Fitting a minibinder to an anti-sigma factor antagonist

This site on an anti-sigma factor antagonist posed a problem of mixed chemistry. Its helices presented leucines and valines, which favor burial, beside charged and polar groups that need water or a partner. A 73-residue minibinder had to accommodate both.

Target sequence: MELRTDNRDGYAVIALGGRLTATGAPLLRNAVGDLVTAGESHIVIDMTELQFVDSSGLGALVGGLKSARVAGGDLRIAAVPDAVRTVLHLTNLDRVLRDYPTPESAFDGD

Starting binder: SPPLSDEEVIARVERRQGPEQADAYRAVAERRGLGSPEDLERLRREFARDFPEVEEGFINLIRAFAQMDRLRQ

The two are predicted to dock like this:
């Protein structure tokens, strides 16, 4: 799994590529934790290159969401592939993870 | 020989409970990457305190696993 962080004005983008599974889940948890510790609690996950997510990946997404919200912000998702969207819908995670067409649009209405 | 296949279970569920319930069972069978019922139960407990609105989705998937096991016996 590839993970890249890009700080923007007022929010951060975490771009994921490949497969979000047991090996990658700690990387995502750590990346969110580092951003929150540095004072950035508005985070969007760019899923453009993400191909797959399993239960460990779902745990990391929700854990990151909790961390961002406890810090007064939010964790949102963008460019969600159909296969990942289906998993989010089946687990009702689409009710708590706000979904946007692009990472740049994730916090525009805030 | 082995117990009923996932397709045989799904077909029985469709006849008895309808196509919507069969789709839930099919999603469980095809989404093996979601993990086991034990993995889903662990996530359900982790989320329940902070995100009660998603707990029902995990409960429904866990129930589908349990019902598939009952129908295979």
């Amino acid at each position: 799994m590839e993970l890249r962080t890009d700080n923007r004005d007022g929010y951060a983008v975490i771009a994921l590529g490949g497969r979000l599974t047991a090996t990658g889940a700690p990387l995502l948890r750590n990346a969110v934790g580092d951003l929150v510790t540095a004072g950035e609690s508005h985070i969007v996950i760019d899923m453009t290159e993400l191909q797959f997510v399993d239960s460990s990946g779902l745990g990391a997404l929700v854990g990151g969401l909790k961390s961002a919200r406890v810090a007064g912000g939010d964790l949102r998702i963008a460019a969600v592939p159909d296969a990942v969207r289906t998993v989010l819908h089946l687990t009702n995670l689409d009710r708590v993870l706000r979904d946007y067409p692009t990472p740049e649009s994730a916090f525009d209405g805030d | 020989s082995p117990p009923l296949s996932d397709e045989e279970v799904i077909a029985r569920v469709e006849r008895r409970q309808g196509p919507e319930q069969a789709d839930a069972y099919r999603a469980v069978a095809e989404r093996r990457g979601l993990g086991s019922p034990e993995d889903l139960e662990r996530l359900r407990r982790e989320f329940a305190r902070d995100f009660p609105e998603v707990e029902e989705g995990f409960i429904n998937l866990i129930r589908a696993f349990a019902q598939m096991d009952r129908l295979r016996q």

All structures and binding outcomes here were computed, with no experiment behind them. In each trial, a script made substitutions in the current lead, meaning the best binder so far.

1. G18S, L43I and F58W came first. Binder Gly18 had no stable contact, while Leu43 lay against target Ser55 and Phe58 against target Thr91. The resulting binder was predicted to be far looser than the starting design. It could not be placed reliably on the target, and no single substitution could be blamed.

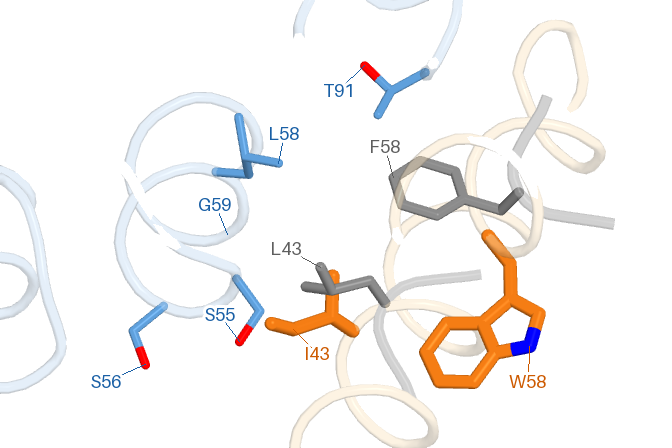
L43I and F58W, with old side chains in gray, new ones in orange, and target residues including Ser55 and Thr91 in blue. These views use one predicted model apiece and draw its polar contacts as dashes; the text counts only contacts that most of the models share.

2. Q21A and L40F changed two binder residues with no lasting target contact. The variant's predicted affinity increased, and it became the current lead. Ala21 stayed out of the interface, but Phe40 met target Ser55, and binder Leu34, Phe47 and Phe58 gained contacts. The larger ring may have tightened the packing, though it was not tested alone.

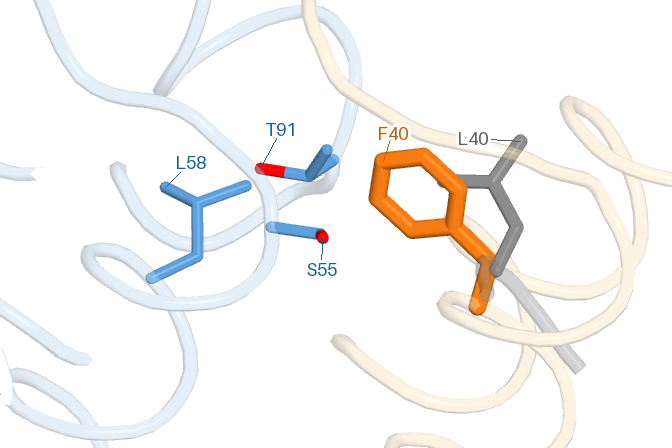
L40F with target Ser55, Leu58 and Thr91.

3. R31Y replaced an arginine lying against target Thr86 and Leu90, and L43S a leucine against target Ser55. Placed in the current lead, they shifted modelled binding sharply for the worse. No dependable binding arrangement emerged. Serine may have removed nonpolar support, but the tyrosine could also have been responsible.

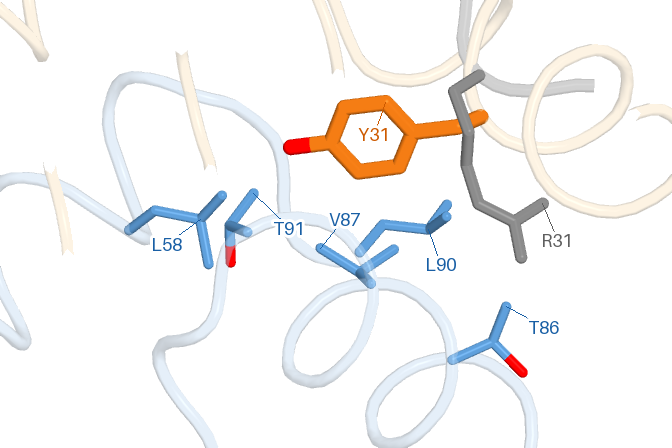
R31Y with target Thr86, Val87 and Leu90.

4. G35N, F47L and F51Y came together. Binder Gly35 grazed target Ser55, Phe47 covered target Gly59, Val62 and Gly63, and Phe51 met target Val62, Leu65 and Lys66. With these introduced, predicted affinity fell steeply, leaving the binder's placement uncertain. Glycines leave room on a helix face for a broad ring, which leucine may have replaced poorly.

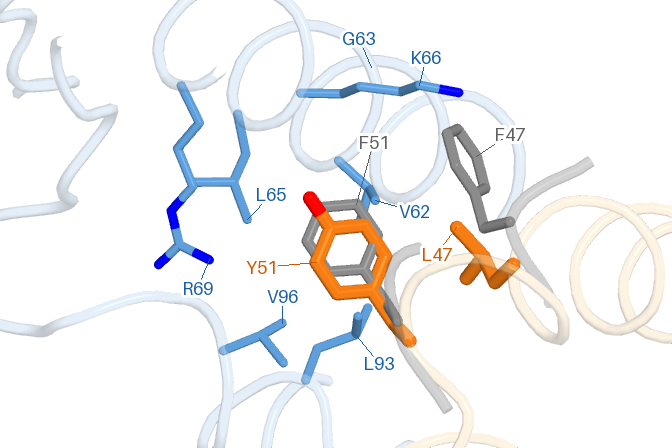
F47L and F51Y with target Val62, Gly63, Leu65 and Lys66.

5. L34A, P37A and F40L followed. Binder Leu34 touched target Phe52 and Val87 and hydrogen-bonded through its backbone to target Ser55. Binder Phe40 also met that serine, while Pro37 had no steady partner. In predicted binding, this was a large step backward, with no reliable complex. Lost nonpolar bulk or altered backbone shape could have contributed.

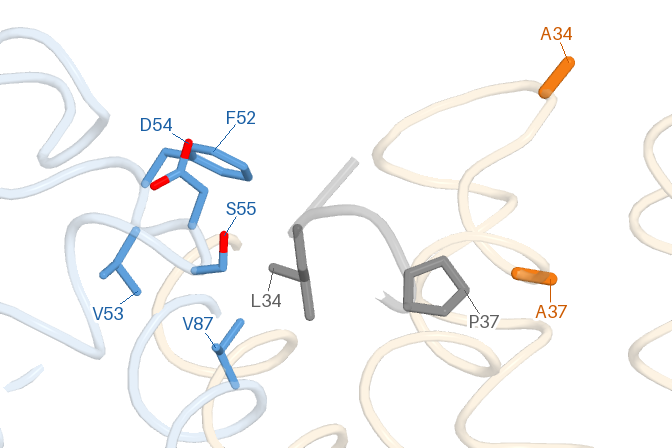
L34A and P37A, overlaid on the earlier design's pose, with target Phe52, Ser55 and Val87.

6. E56I changed a glutamate that only brushed target Asn92. The resulting binder was predicted to be far looser than the current lead and had no well-defined placement. So faint a contact did not explain so large an effect.

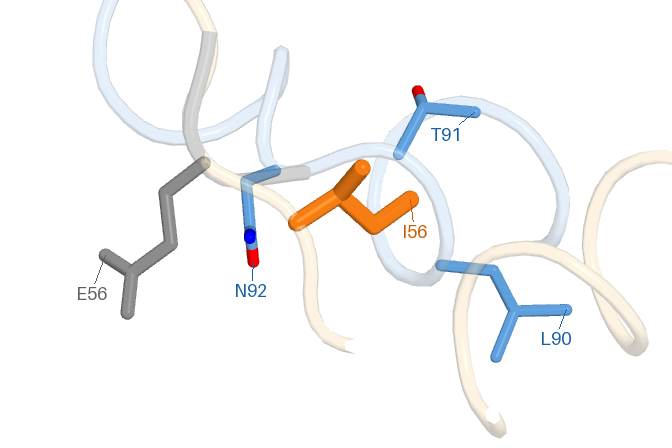
E56I with target Leu90, Thr91 and Asn92.

7. F40N replaced the ring against target Ser55, and V54K a valine against target Leu93 and Val96. The variant's computed affinity decreased greatly, and no trustworthy complex remained. Burying a charge among nonpolar residues is costly, making Lys54 a plausible cause, though Asn40 may have shared the blame.

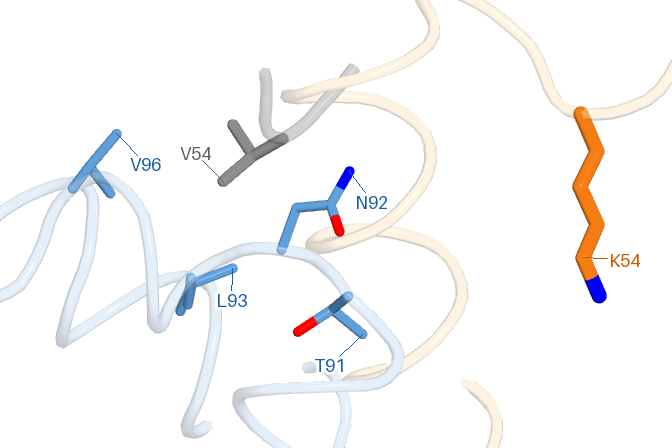
V54K, overlaid on the earlier design's pose, with target Leu93 and Val96.

8. A24F enlarged an alanine that had no stable target contact. It shifted predicted binding strongly for the better and was carried forward. Binder Phe24 and Ala27 now met target Leu90, while binder Arg31 left it. The ring probably helped by covering a nonpolar side chain that alanine could not reach.

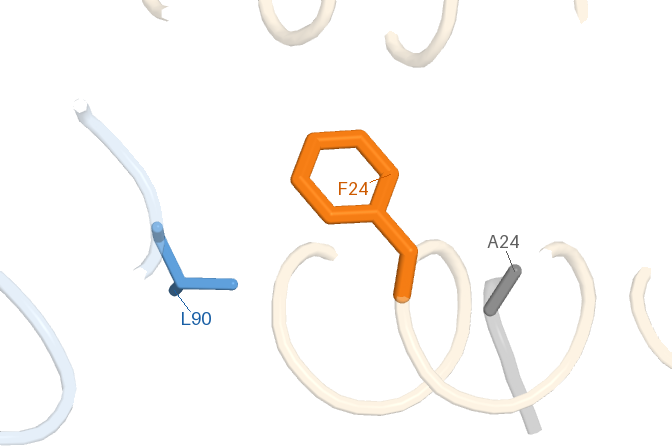
A24F with target Leu90.

9. F47R replaced the ring over target Gly59, Val62 and Gly63, and E56M the glutamate skimming target Asn92. With both introduced, modelled affinity fell sharply and the binder could not be positioned reliably. Arginine seemed ill suited to that uncharged patch, but replacing binder Glu56 had already been costly alone.

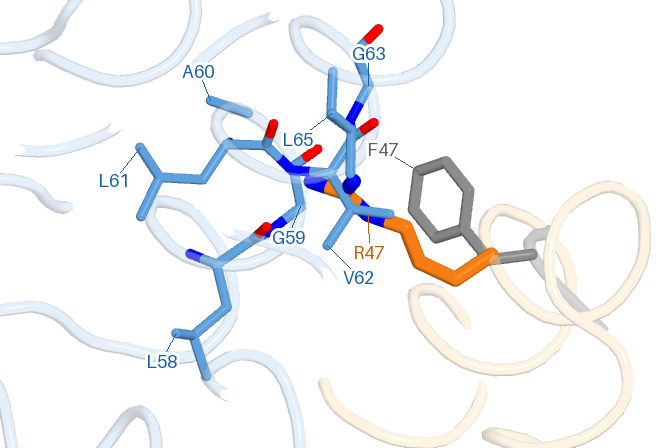
F47R, overlaid on the earlier design's pose, with target Gly59, Val62 and Gly63.

10. R31S, G33S and I59R were combined. Binder Arg31 rested on target Thr86, Gly33 grazed target Phe52 and Asp54, and Ile59 had no regular partner. In predicted binding, this was an improvement, and all three entered the current lead. Ser31 met target Val87, Ser33 brushed target Phe52, and Arg59 stayed out of the interface. Binder Phe40 moved from target Ser55 to Val87, while binder Glu30 and Leu43 reached target Ala83 and Leu58, respectively. A smaller residue at 31 may have allowed closer seating, although its effect was not isolated.

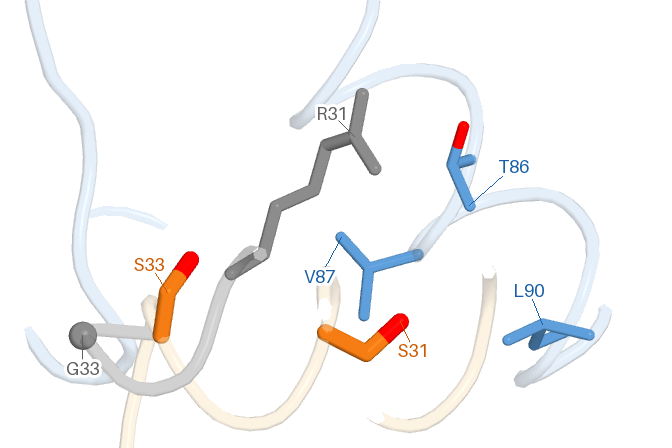
R31S and G33S, with the old binder overlaid on the new pose, beside target Thr86, Val87 and Leu90.

11. E30R, E53R and F58W came next. Binder Glu30 touched target Ala83 and Thr86, and Phe58 touched target Thr91 and Leu93. Binder Glu53 lay against target Arg95 and Val96, its backbone hydrogen-bonded to target Asn92. The resulting binder was predicted to be looser. Arg30 lost its contacts and Arg53 sat near the positive target Arg95. Trp58 added target Val62 and a hydrogen bond to the target's Thr91 backbone, but repulsion and lost packing may have outweighed any benefit.

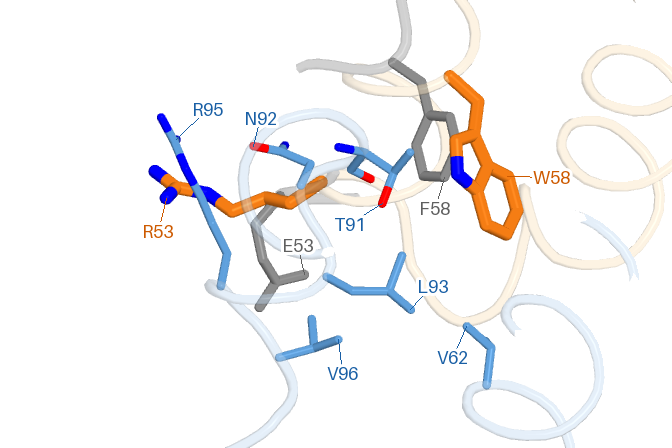
F58W and E53R with target Val62, Thr91, Leu93 and Arg95.

12. F58N replaced the ring against target Thr91 and Leu93. The variant's predicted affinity decreased. Asn58 only grazed the threonine and missed the leucine, suggesting that a short polar side chain could not cover this surface.

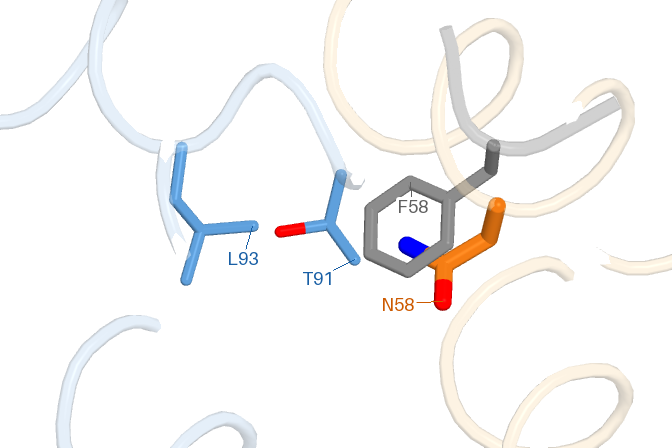
F58N with target Thr91 and Leu93.

13. V54Y enlarged a valine against target Leu93, and G57L a glycine lightly touching target Leu90, Thr91 and Asn92. Together they shifted computed binding heavily for the worse, with no credible bound arrangement. Either could have crowded a place where the chains approached closely.

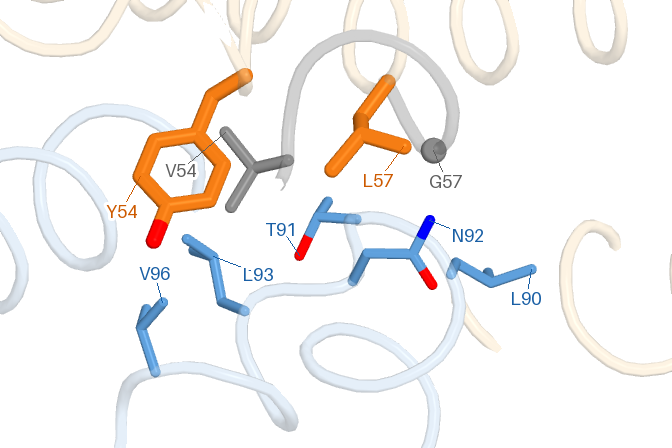
V54Y and G57L with target Leu90, Thr91, Asn92 and Leu93.

14. E30K changed the glutamate against target Ala83 and Thr86, and E53N the one beside target Asn92, Arg95 and Val96. With these introduced, predicted affinity fell. Lys30 made no lasting contact, and Asn53 kept the backbone hydrogen bond but lost target Val96. Reduced packing at either position was a plausible cause.

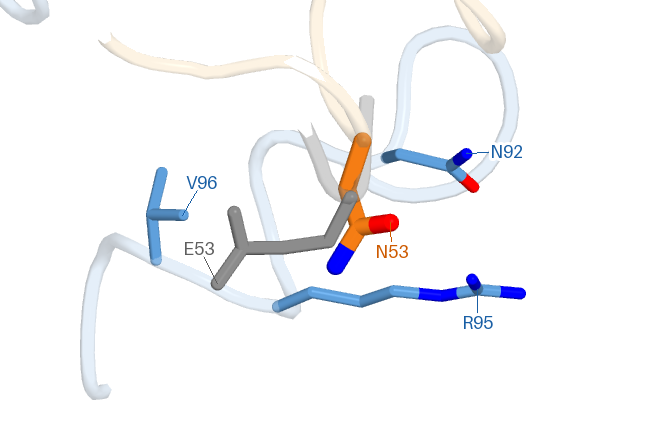
E53N with target Asn92, Arg95 and Val96.

15. S33D altered a serine brushing target Phe52, and F58I the ring on target Thr91 and Leu93. In modelled binding, this was a step backward. Asp33 remained peripheral, while Ile58 kept the threonine but lost the leucine. This hinted that position 58 needed reach as well as nonpolar character, though the added charge could have mattered.

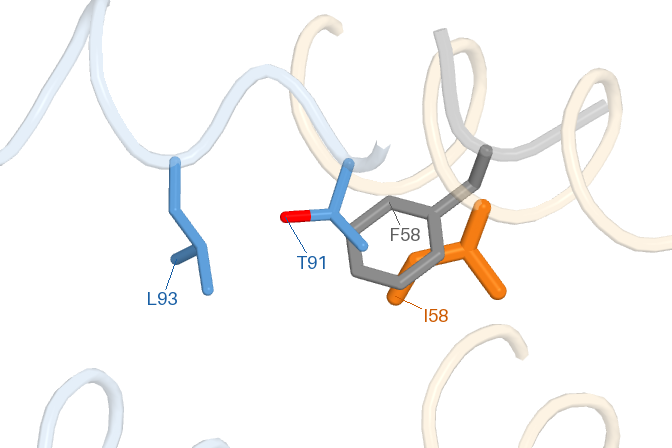
F58I with target Thr91 and Leu93.

16. E30T, D39E and E53M changed three acidic binder residues. Glu30 met target Ala83 and Thr86, Asp39 met target Ser55, and Glu53 met target Asn92, Arg95 and Val96. The resulting binder was predicted to be about as tight as the current lead, which stayed in place. Thr30 and Met53 preserved the old contacts, and Glu39 hydrogen-bonded to target Ser55. Packing therefore seemed more important than negative charge at 30 and 53.

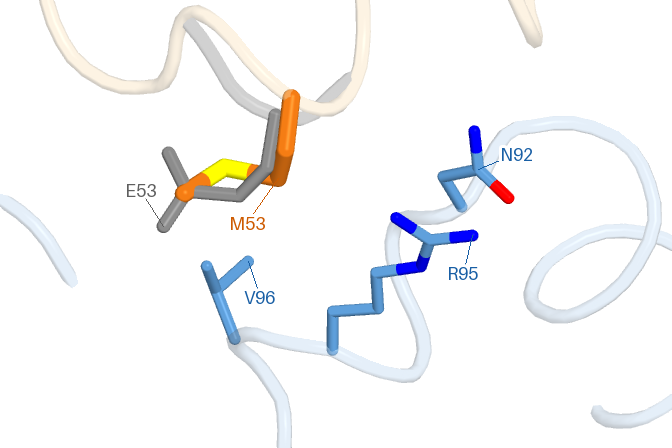
E53M with target Asn92, Arg95 and Val96.

17. R42K changed an arginine without a stable target contact, and E53R the glutamate against target Arg95 and Val96. The variant's computed affinity decreased. Lys42 stayed out of contact, while Arg53 lost target Val96 and brought positive charge near target Arg95, making it the likelier cause.

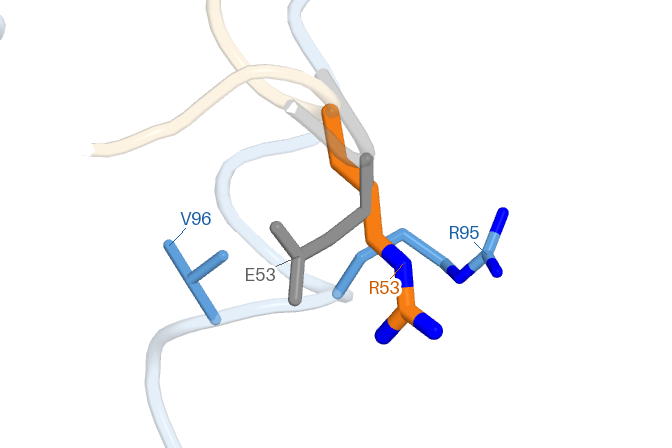
E53R with target Arg95 and Val96.

18. F24I replaced the ring covering target Leu90. Placed in the current lead, it shifted predicted binding unfavorably. Ile24 had no steady partner, and binder Leu61 also lost target Leu90. Like the original alanine, isoleucine was apparently too short.

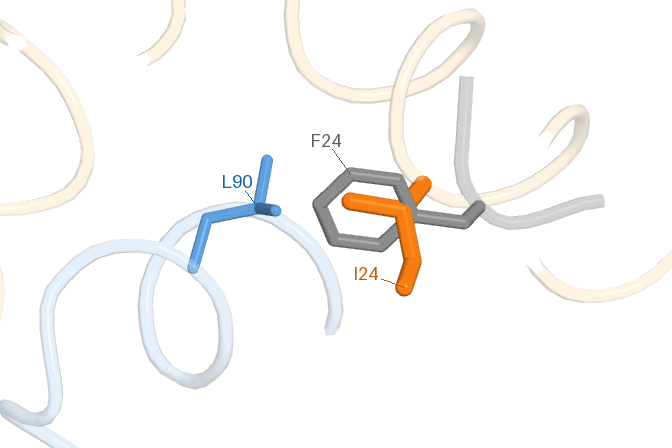
F24I with target Leu90.

The best design came from trial 10 and carried Q21A, A24F, R31S, G33S, L40F and I59R. It was predicted to bind far better than the start, with a confidently modelled interface.

Final binder: SPPLSDEEVIARVERRQGPEAADFYRAVAESRSLGSPEDFERLRREFARDFPEVEEGFRNLIRAFAQMDRLRQ

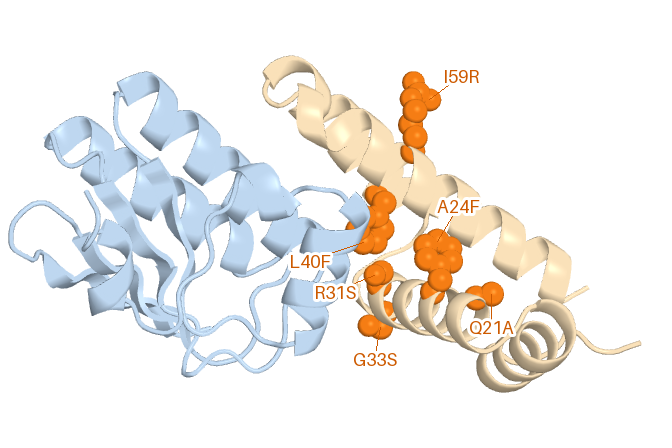
The final complex, with the target pale blue, the binder pale orange and side chains that differ from the start as orange spheres.

The predictions favored aromatic rings over the target's nonpolar patches. The clearest cases, each tested alone, were binder Phe24 on target Leu90 and binder Phe58 on target Thr91 and Leu93. Combined substitutions gave less direct support for binder Phe47 and Phe51 around target Val62, Leu34 and Phe40 on target Val87, and Leu43 on target Ser55 and Leu58. They also pointed toward compact binder residues at 31, 54 and 57: serine, valine and glycine.

Around this core, the binder's backbone at 34 and 53 hydrogen-bonded to target Ser55 and Asn92. Binder Glu46 and Asp50 formed salt bridges with target Arg29 and Lys66, though neither was varied. On the binder, the predictions favored keeping Glu56 and avoiding positive charge at 30, 47, 53 and 54, extra bulk at 54 and 57, and smaller replacements for the interface phenylalanines.